The binder covers a mostly helical patch on the V-type ATP synthase beta chain from Nitrososphaerota, where a run of charged and polar side chains gives way to a hydrophobic strip.

The target sequence is: MSLSRLMKDGIGEGSTRADHGEISNQVYDAYSRAQEVRALAGIVGKAGLTEIDLKYMDVGDVFENEFLTQATDENRNIEETLGILWKIVSKLPKNEITKIKDKYVDQYYKEE

The binder is a nanobody, which starts as: QVQLVESGGGLVQAGGSLRLSCAASGFTYSIAVTHWYRQAPGKEREWVAAILSNSGGTHYADSVKGRFTISRDNAKNTVYLQMNSLKPEDTAVYYCNVVALAGPRSFIDYWGQGTQVTVSA

Predicted complex (target, then binder):
Amino acid sequence: MSLSRLMKDGIGEGSTRADHGEISNQVYDAYSRAQEVRALAGIVGKAGLTEIDLKYMDVGDVFENEFLTQATDENRNIEETLGILWKIVSKLPKNEITKIKDKYVDQYYKEE
Amino acid sequence: QVQLVESGGGLVQAGGSLRLSCAASGFTYSIAVTHWYRQAPGKEREWVAAILSNSGGTHYADSVKGRFTISRDNAKNTVYLQMNSLKPEDTAVYYCNVVALAGPRSFIDYWGQGTQVTVSA
């Protein structure tokens, strides 16, 4: 199942929750950056990574293990799906969340 | 056809500066990170600096931190290494290395031919 399809199914206020498109875009961006950090880590080792790099790498690991792996094996409703995506994105500091309107961040961002 | 072409090397006195360029062309995979490496005669190849393609984040080896700056010109698809306050121990062949993303956790390395930097005392 393609990553793009998983992220974009049911987008928009008329077909899903209003934040679905924006959280999907943020997660896709975060995963892309996680993959860059993995490429760097393969050369410089974990010791060569910054604190924010490590957070993106963790986001990438969680996305693969909790979202992608389970999306093919489980029947999830939209609220469960978006809850997992928000859990993943909430591993980043709020200032890294640039693709989502403040009103959705205020509503759904999960503080530690 | 993938090509990485380094340029900007040369002979310079200690304390001087050089700017190396790495021009990339022909890539079909997304570039994840571009590195500079160097290799002095009789020594192992040493990592120098990296720039992440999407975030633009930069990372440096301790030996060059504060003296070298890596940057990218997206319009020219070129990565630069600005080398200031050069020391004789910076003498080496400098290589551009591009790590491309072929799939999840799947990477391909591409290497340029290298450019010689010689720093005289």

Numbering is sequential along each chain, not by an antibody scheme. All structures and binding effects here are computed and would need confirming by experiment.

At the outset, the binder's Val33, His35, Tyr37 and Trp47 cover target Ala39, Ile43 and Val44. CDR2 lies over target Glu36 and Leu40, while CDR3 reaches Gln35, Arg38 and the acidic pair Asp61 and Glu64. This design is our initial running best.

The first candidate combines S53A, N54F, A102R and R105L, and is predicted to be by far the weaker binder. It has no reliable pose, so we can only ask what is given up. Binder Asn54 lies against target Glu36, and binder Arg105 forms salt bridges with target Asp61 and Glu64. Leucine cannot replace that charge, a plausible cost, though any of the four mutations could contribute.

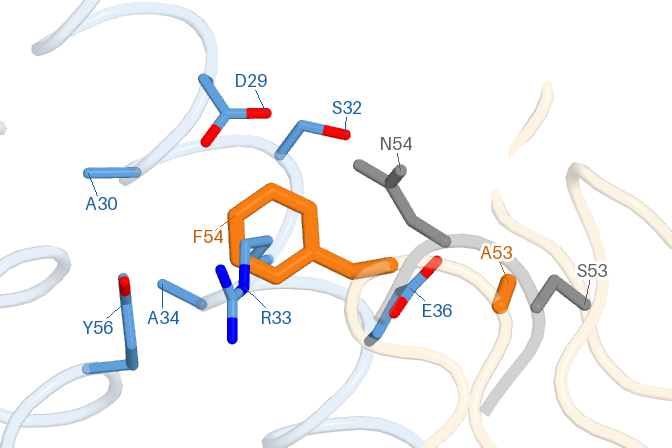
N54F and S53A are laid onto the earlier pose near target Arg33 and Glu36, with old side chains gray, new ones orange and target residues blue. In every panel, a dashed line is a polar contact in that particular model; the text counts only contacts that most of the models share.

Carrying P104K and F107R, the binder is impaired in predicted binding relative to the running best. In CDR3, Pro104 only grazes target Tyr31 and Gln35, but Phe107 rests on target Arg38 and Ala39. The variant cannot be placed with confidence; I suspect that losing the ring and adding positive charge beside an arginine is unfavorable.

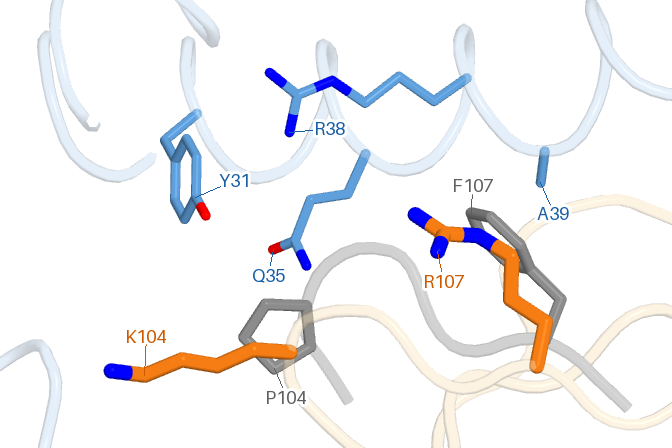
P104K and F107R are shown with target Tyr31, Gln35, Arg38 and Ala39.

The candidate with A32Y, H35F, S55P and H59F is modelled as neither stronger nor weaker than the running best. Binder Phe59 stays on target Leu40 but loses histidine's hydrogen bond to Asp53, while binder Phe35 covers target Leu40 as well as Ile43. Binder Tyr32 and Pro55 only skim target Glu36 and Arg33, respectively, and binder Asn54 stops packing against target Glu36. In return, binder Ser53 gains hydrogen bonds to that glutamate and binder Ile31 meets target Ser32. Gains and losses appear to balance, and the mutations are not kept.

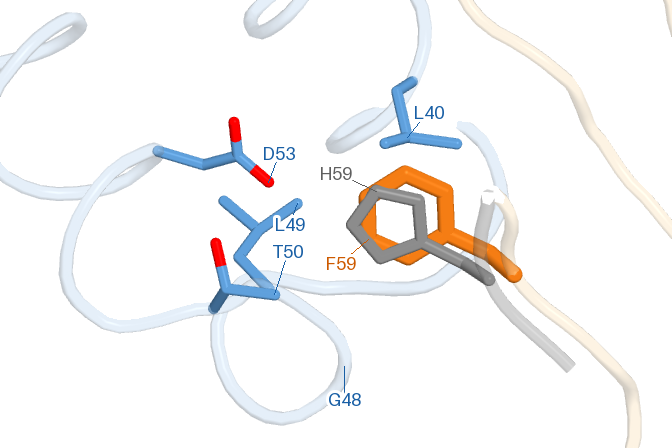
H59F is shown with target Leu40, Thr50 and Asp53.

By the model's reckoning, the L52H variant is a much weaker binder than the running best. Leu52, in CDR2, sits against target Glu36 and Leu40. Histidine yields no dependable pose, and since it is the only change, the likely reading is that a flat, polar ring substitutes poorly for leucine's hydrophobic fit.

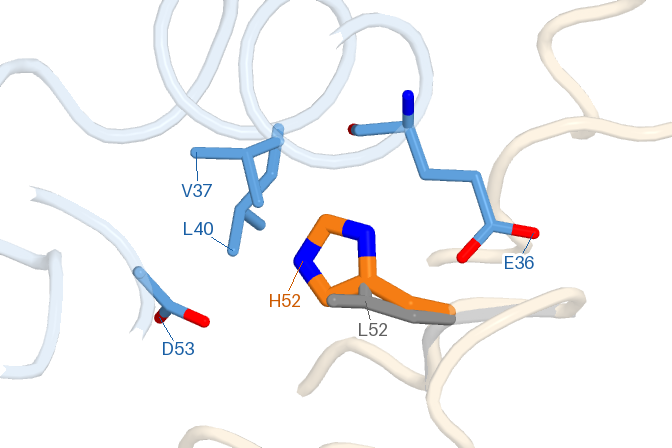
L52H is overlaid on the earlier pose beside target Glu36, Val37 and Leu40.

Built from the running best, the candidate with S55A and V99I is computed to be much weaker. Binder Ser55 contacts target Arg33 and makes a backbone hydrogen bond to Glu36, while binder Val99 meets target Ala39. Removing a hydroxyl and adding a carbon look mild, and without a trustworthy pose the contacts do not explain so large a loss.

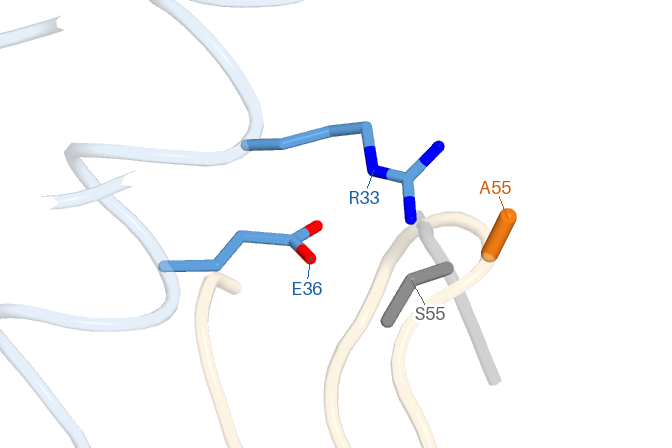
S55A is placed on the earlier pose next to target Arg33 and Glu36.

With F107Y, the binder improves on the running best in modelled binding. The CDR3 ring stays on target Ala39, gives up its packing against Arg38 and gains a hydrogen bond to the backbone of Gln35, presumably through the new hydroxyl. Elsewhere, binder Asn54 picks up target Asp29 and Arg33, and binder Arg105 adds a backbone hydrogen bond to target Gln35, so the benefit may be partly indirect. Tyr107 is carried forward.

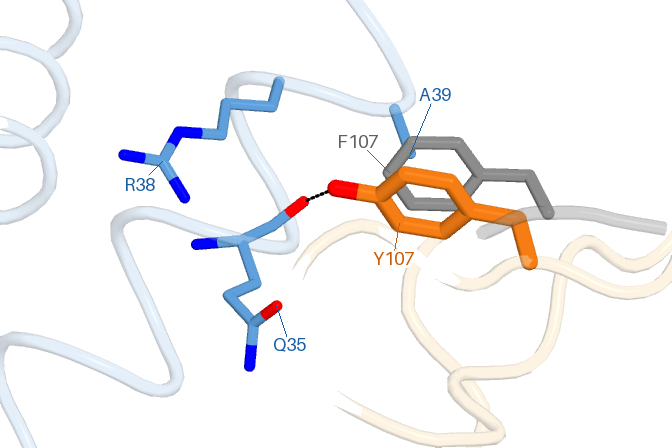
F107Y is shown against target Gln35, Arg38 and Ala39.

The model rates the S55Y variant about as good a binder as the new running best. Like serine, the tyrosine leans on target Arg33, and it adds a backbone hydrogen bond to Glu36. Binder Arg105 loses its bond to target Gln35, however, which may cancel the gain. The mutation is not kept.

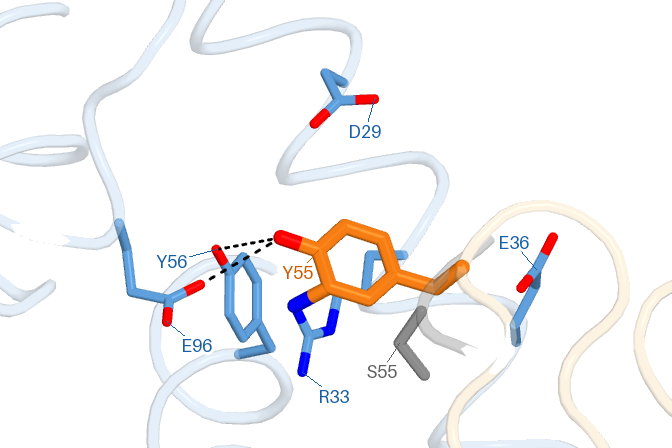
S55Y appears with target Asp29, Arg33 and Glu36.

Made from the running best, the L52M candidate is the weaker binder in prediction. Methionine still touches target Glu36 but trades Leu40 for Val37, and binder Asn54 lets go of target Asp29 and Arg33. Hydrophobicity alone seems insufficient here; leucine's shape may help seat the whole loop.

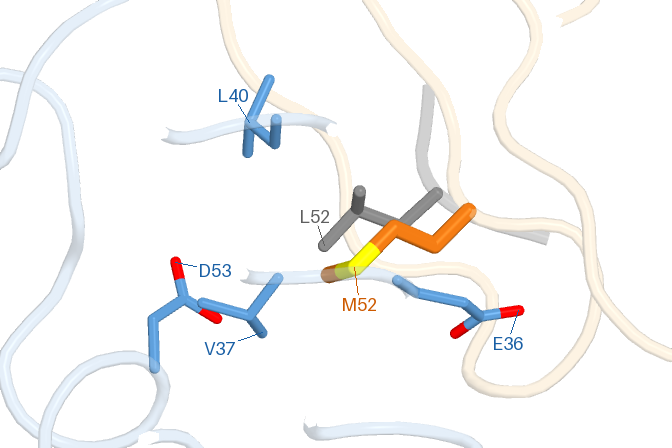
L52M is drawn among target Glu36, Val37 and Leu40.

Carrying A32Y, L52F, S53G and H59V, the binder is expected to be severely impaired. No convincing pose emerges. The mutations replace three binder residues around target Glu36 and remove the hydrogen bond from binder His59 to target Asp53. An earlier combination tolerates both A32Y and the loss of that bond, so I suspect L52F, though the effects cannot be separated.

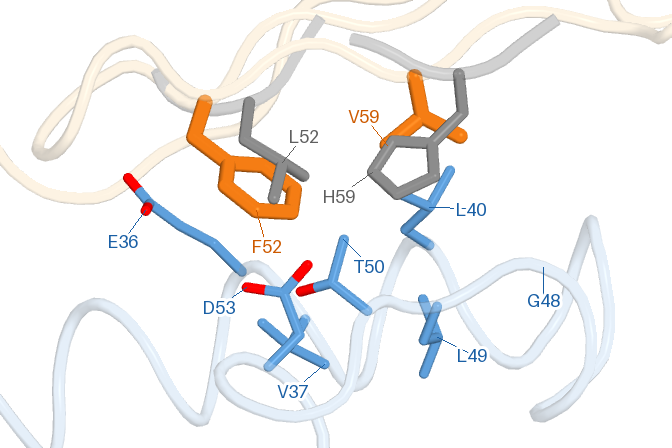
L52F and H59V are shown with target Glu36, Leu40 and Asp53.

As modelled, the variant with S53A and V99Y binds far more weakly than the running best. Binder Ser53 and Val99 only brush target Glu36 and Ala39, respectively, so lost contacts explain little. Tyrosine may be too large for position 99, but the variant's placement is too uncertain to tell.

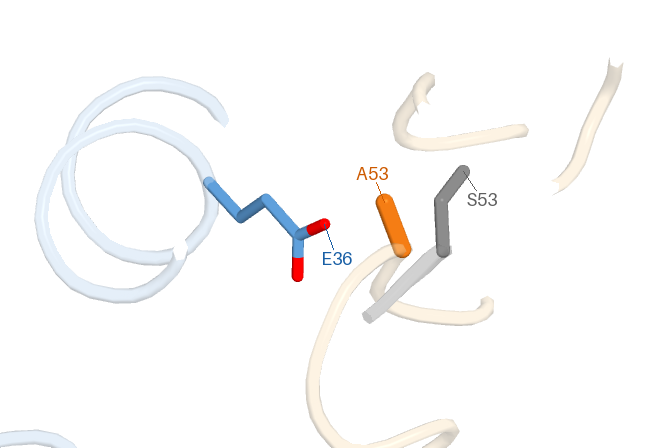
S53A is superimposed on the earlier pose beside target Glu36.

The next candidate brings together I31L, S53T, S55Y and G103K, and is predicted to be the stronger binder. In CDR2, Thr53 makes a backbone hydrogen bond to target Glu36, and Tyr55 hydrogen-bonds to target Asp29 while lying across Ser32, Arg33 and Glu36. Binder Asn54 leaves target Asp29 and Arg33 for a further bond to Glu36. Binder Leu31 makes only glancing contact, and Lys103 nothing persistent. Since S55Y alone is neutral, the gain seems to need at least one of its companions. All four are carried forward.

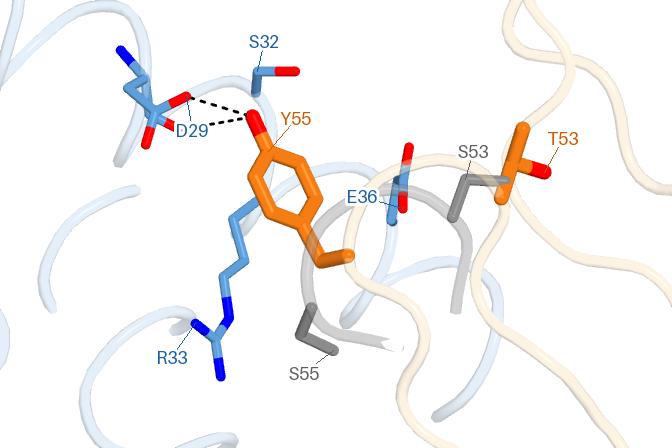
S55Y and S53T are shown with target Asp29, Ser32, Arg33 and Glu36.

With N54H and L101V, the binder is improved in computed binding over that running best. Binder His54 keeps the backbone hydrogen bond to target Glu36, bonds to Asp29 and rests on Ser32, a sensible setting for a polar ring. Binder Val101 holds target Gln35 as leucine does, and binder Leu31 now settles against target Ser32, Gln35 and Glu36. In exchange, binder Ala32 and Arg105 lose their packing on target Glu36 and Glu64, respectively, and binder Tyr107 loses its hydrogen bond. Both mutations are kept, though neither can be credited alone.

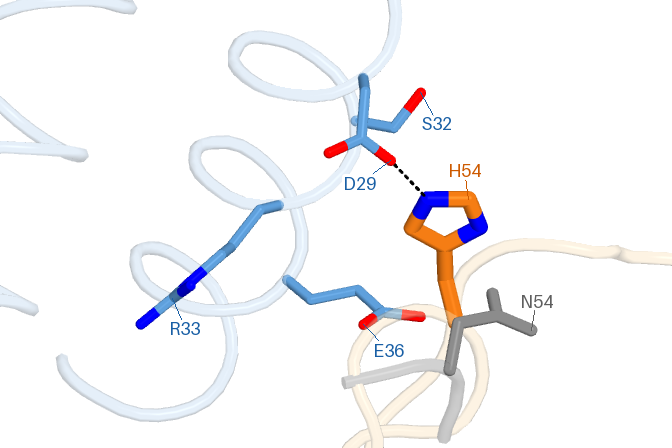
N54H appears beside target Asp29, Ser32 and Glu36.

By the model's estimate, the variant with S30A and L52Q is a far weaker binder than the running best. Binder Leu52 by now spans target Glu36, Val37 and Leu40, whereas glutamine retains only Glu36. CDR1 also loosens: position 30 loses its faint touch, Leu31 comes off target Gln35 and Glu36, and Ala32 drops a backbone hydrogen bond to the latter. A polar amide probably suits this hydrophobic spot badly, although S30A may share the blame.

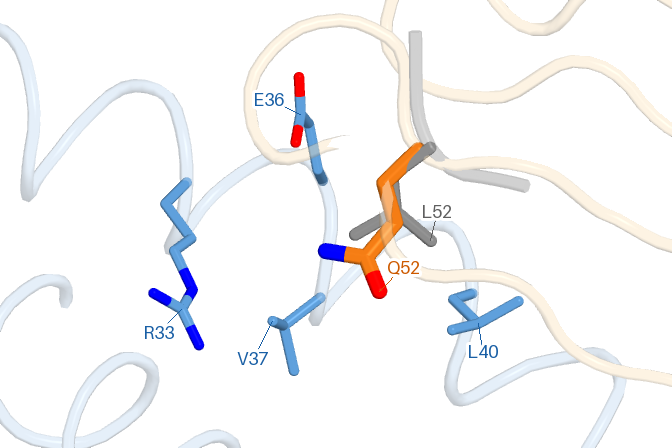
L52Q is drawn with target Glu36, Val37 and Leu40.

Built on the running best, the candidate with L52F, H54Y, H59D and P104Y is predicted to bind much more weakly. There is no credible pose to inspect. It replaces binder Leu52 and both histidines that bond to target aspartates, and binder Asp59 would bring a like charge toward target Asp53. Any of these could matter.

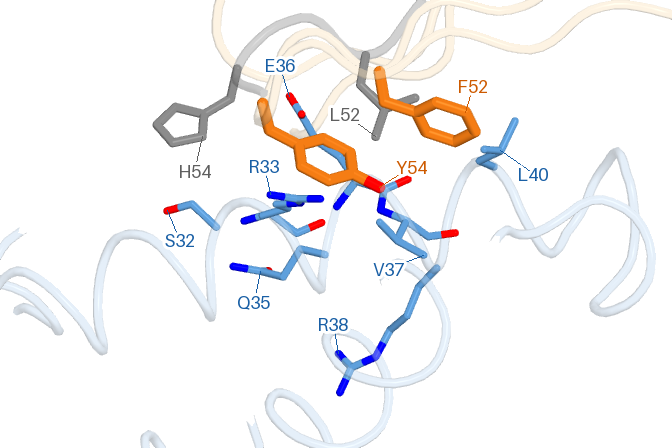
H54Y and L52F are laid onto the earlier pose near target Ser32, Glu36 and Leu40.

Carrying A50D, T53V, P104F and Y107K, the binder is greatly impaired in modelled binding. Its position on the target is unresolved. Binder Ala50 lies at the edge of target Leu40 and binder Tyr107 covers target Ala39, so two new charges would face nonpolar surface. That is a reasonable suspicion, but the other two mutations are not cleared.

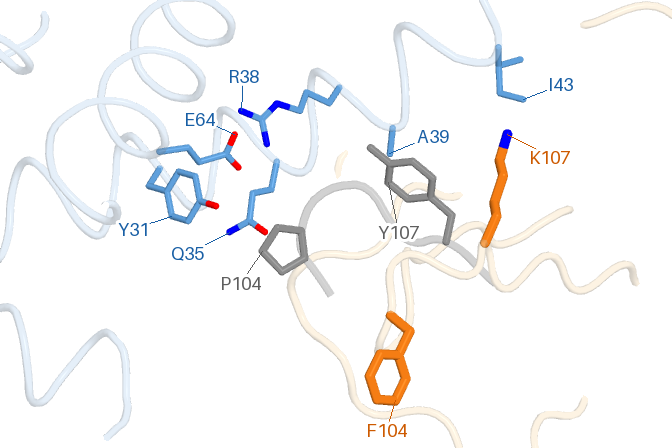
Y107K and P104F are overlaid on the earlier pose by target Tyr31, Gln35, Arg38 and Ala39.

The model judges the variant with A50F and L52I a much weaker binder than the running best. Both binder positions border target Leu40. With no firm pose, I can only infer that phenylalanine crowds that corner, or that isoleucine, branching nearer the backbone, cannot match leucine's fit.

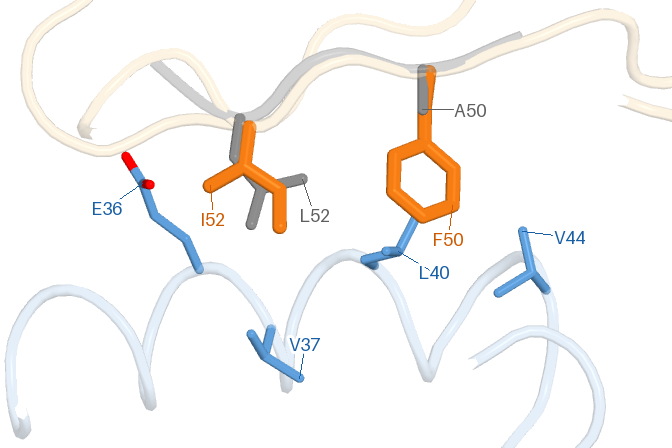
L52I and A50F are set on the earlier pose with target Val37, Leu40 and Val44.

The best design overall therefore carries I31L, S53T, N54H, S55Y, L101V, G103K and F107Y. It is predicted to bind far better than the start, with moderate confidence in the modelled interface.

Its sequence is: QVQLVESGGGLVQAGGSLRLSCAASGFTYSLAVTHWYRQAPGKEREWVAAILTHYGGTHYADSVKGRFTISRDNAKNTVYLQMNSLKPEDTAVYYCNVVAVAKPRSYIDYWGQGTQVTVSA

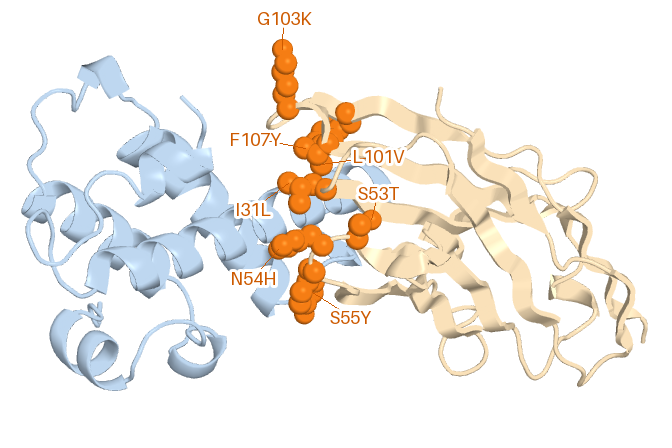
The whole final complex is shown with the target pale blue, the binder pale orange and the side chains that differ from the start as orange spheres.

The predictions favor a binder that surrounds target Glu36 with backbone hydrogen bonds, here from binder positions 32, 53, 54 and 55. Toward target Asp29, Ser32 and Arg33, they favor rings that can both pack and hydrogen-bond, such as binder His54 and Tyr55, with Leu31 alongside, although these arrive only in combinations. The hydrophobic strip is covered by binder Val33, His35, Trp47 and especially Leu52, for which every replacement tried, alone or in company, fares worse. Tyrosine is preferred to phenylalanine at binder position 107, and the best design retains a hydrogen-bonding His59 for target Asp53 and a positive Arg105 for target Asp61 and Glu64. The same predictions argue against altering Leu52 and, more tentatively, against extra bulk at binder positions 50 and 99 or new charges facing target Ala39 and Leu40.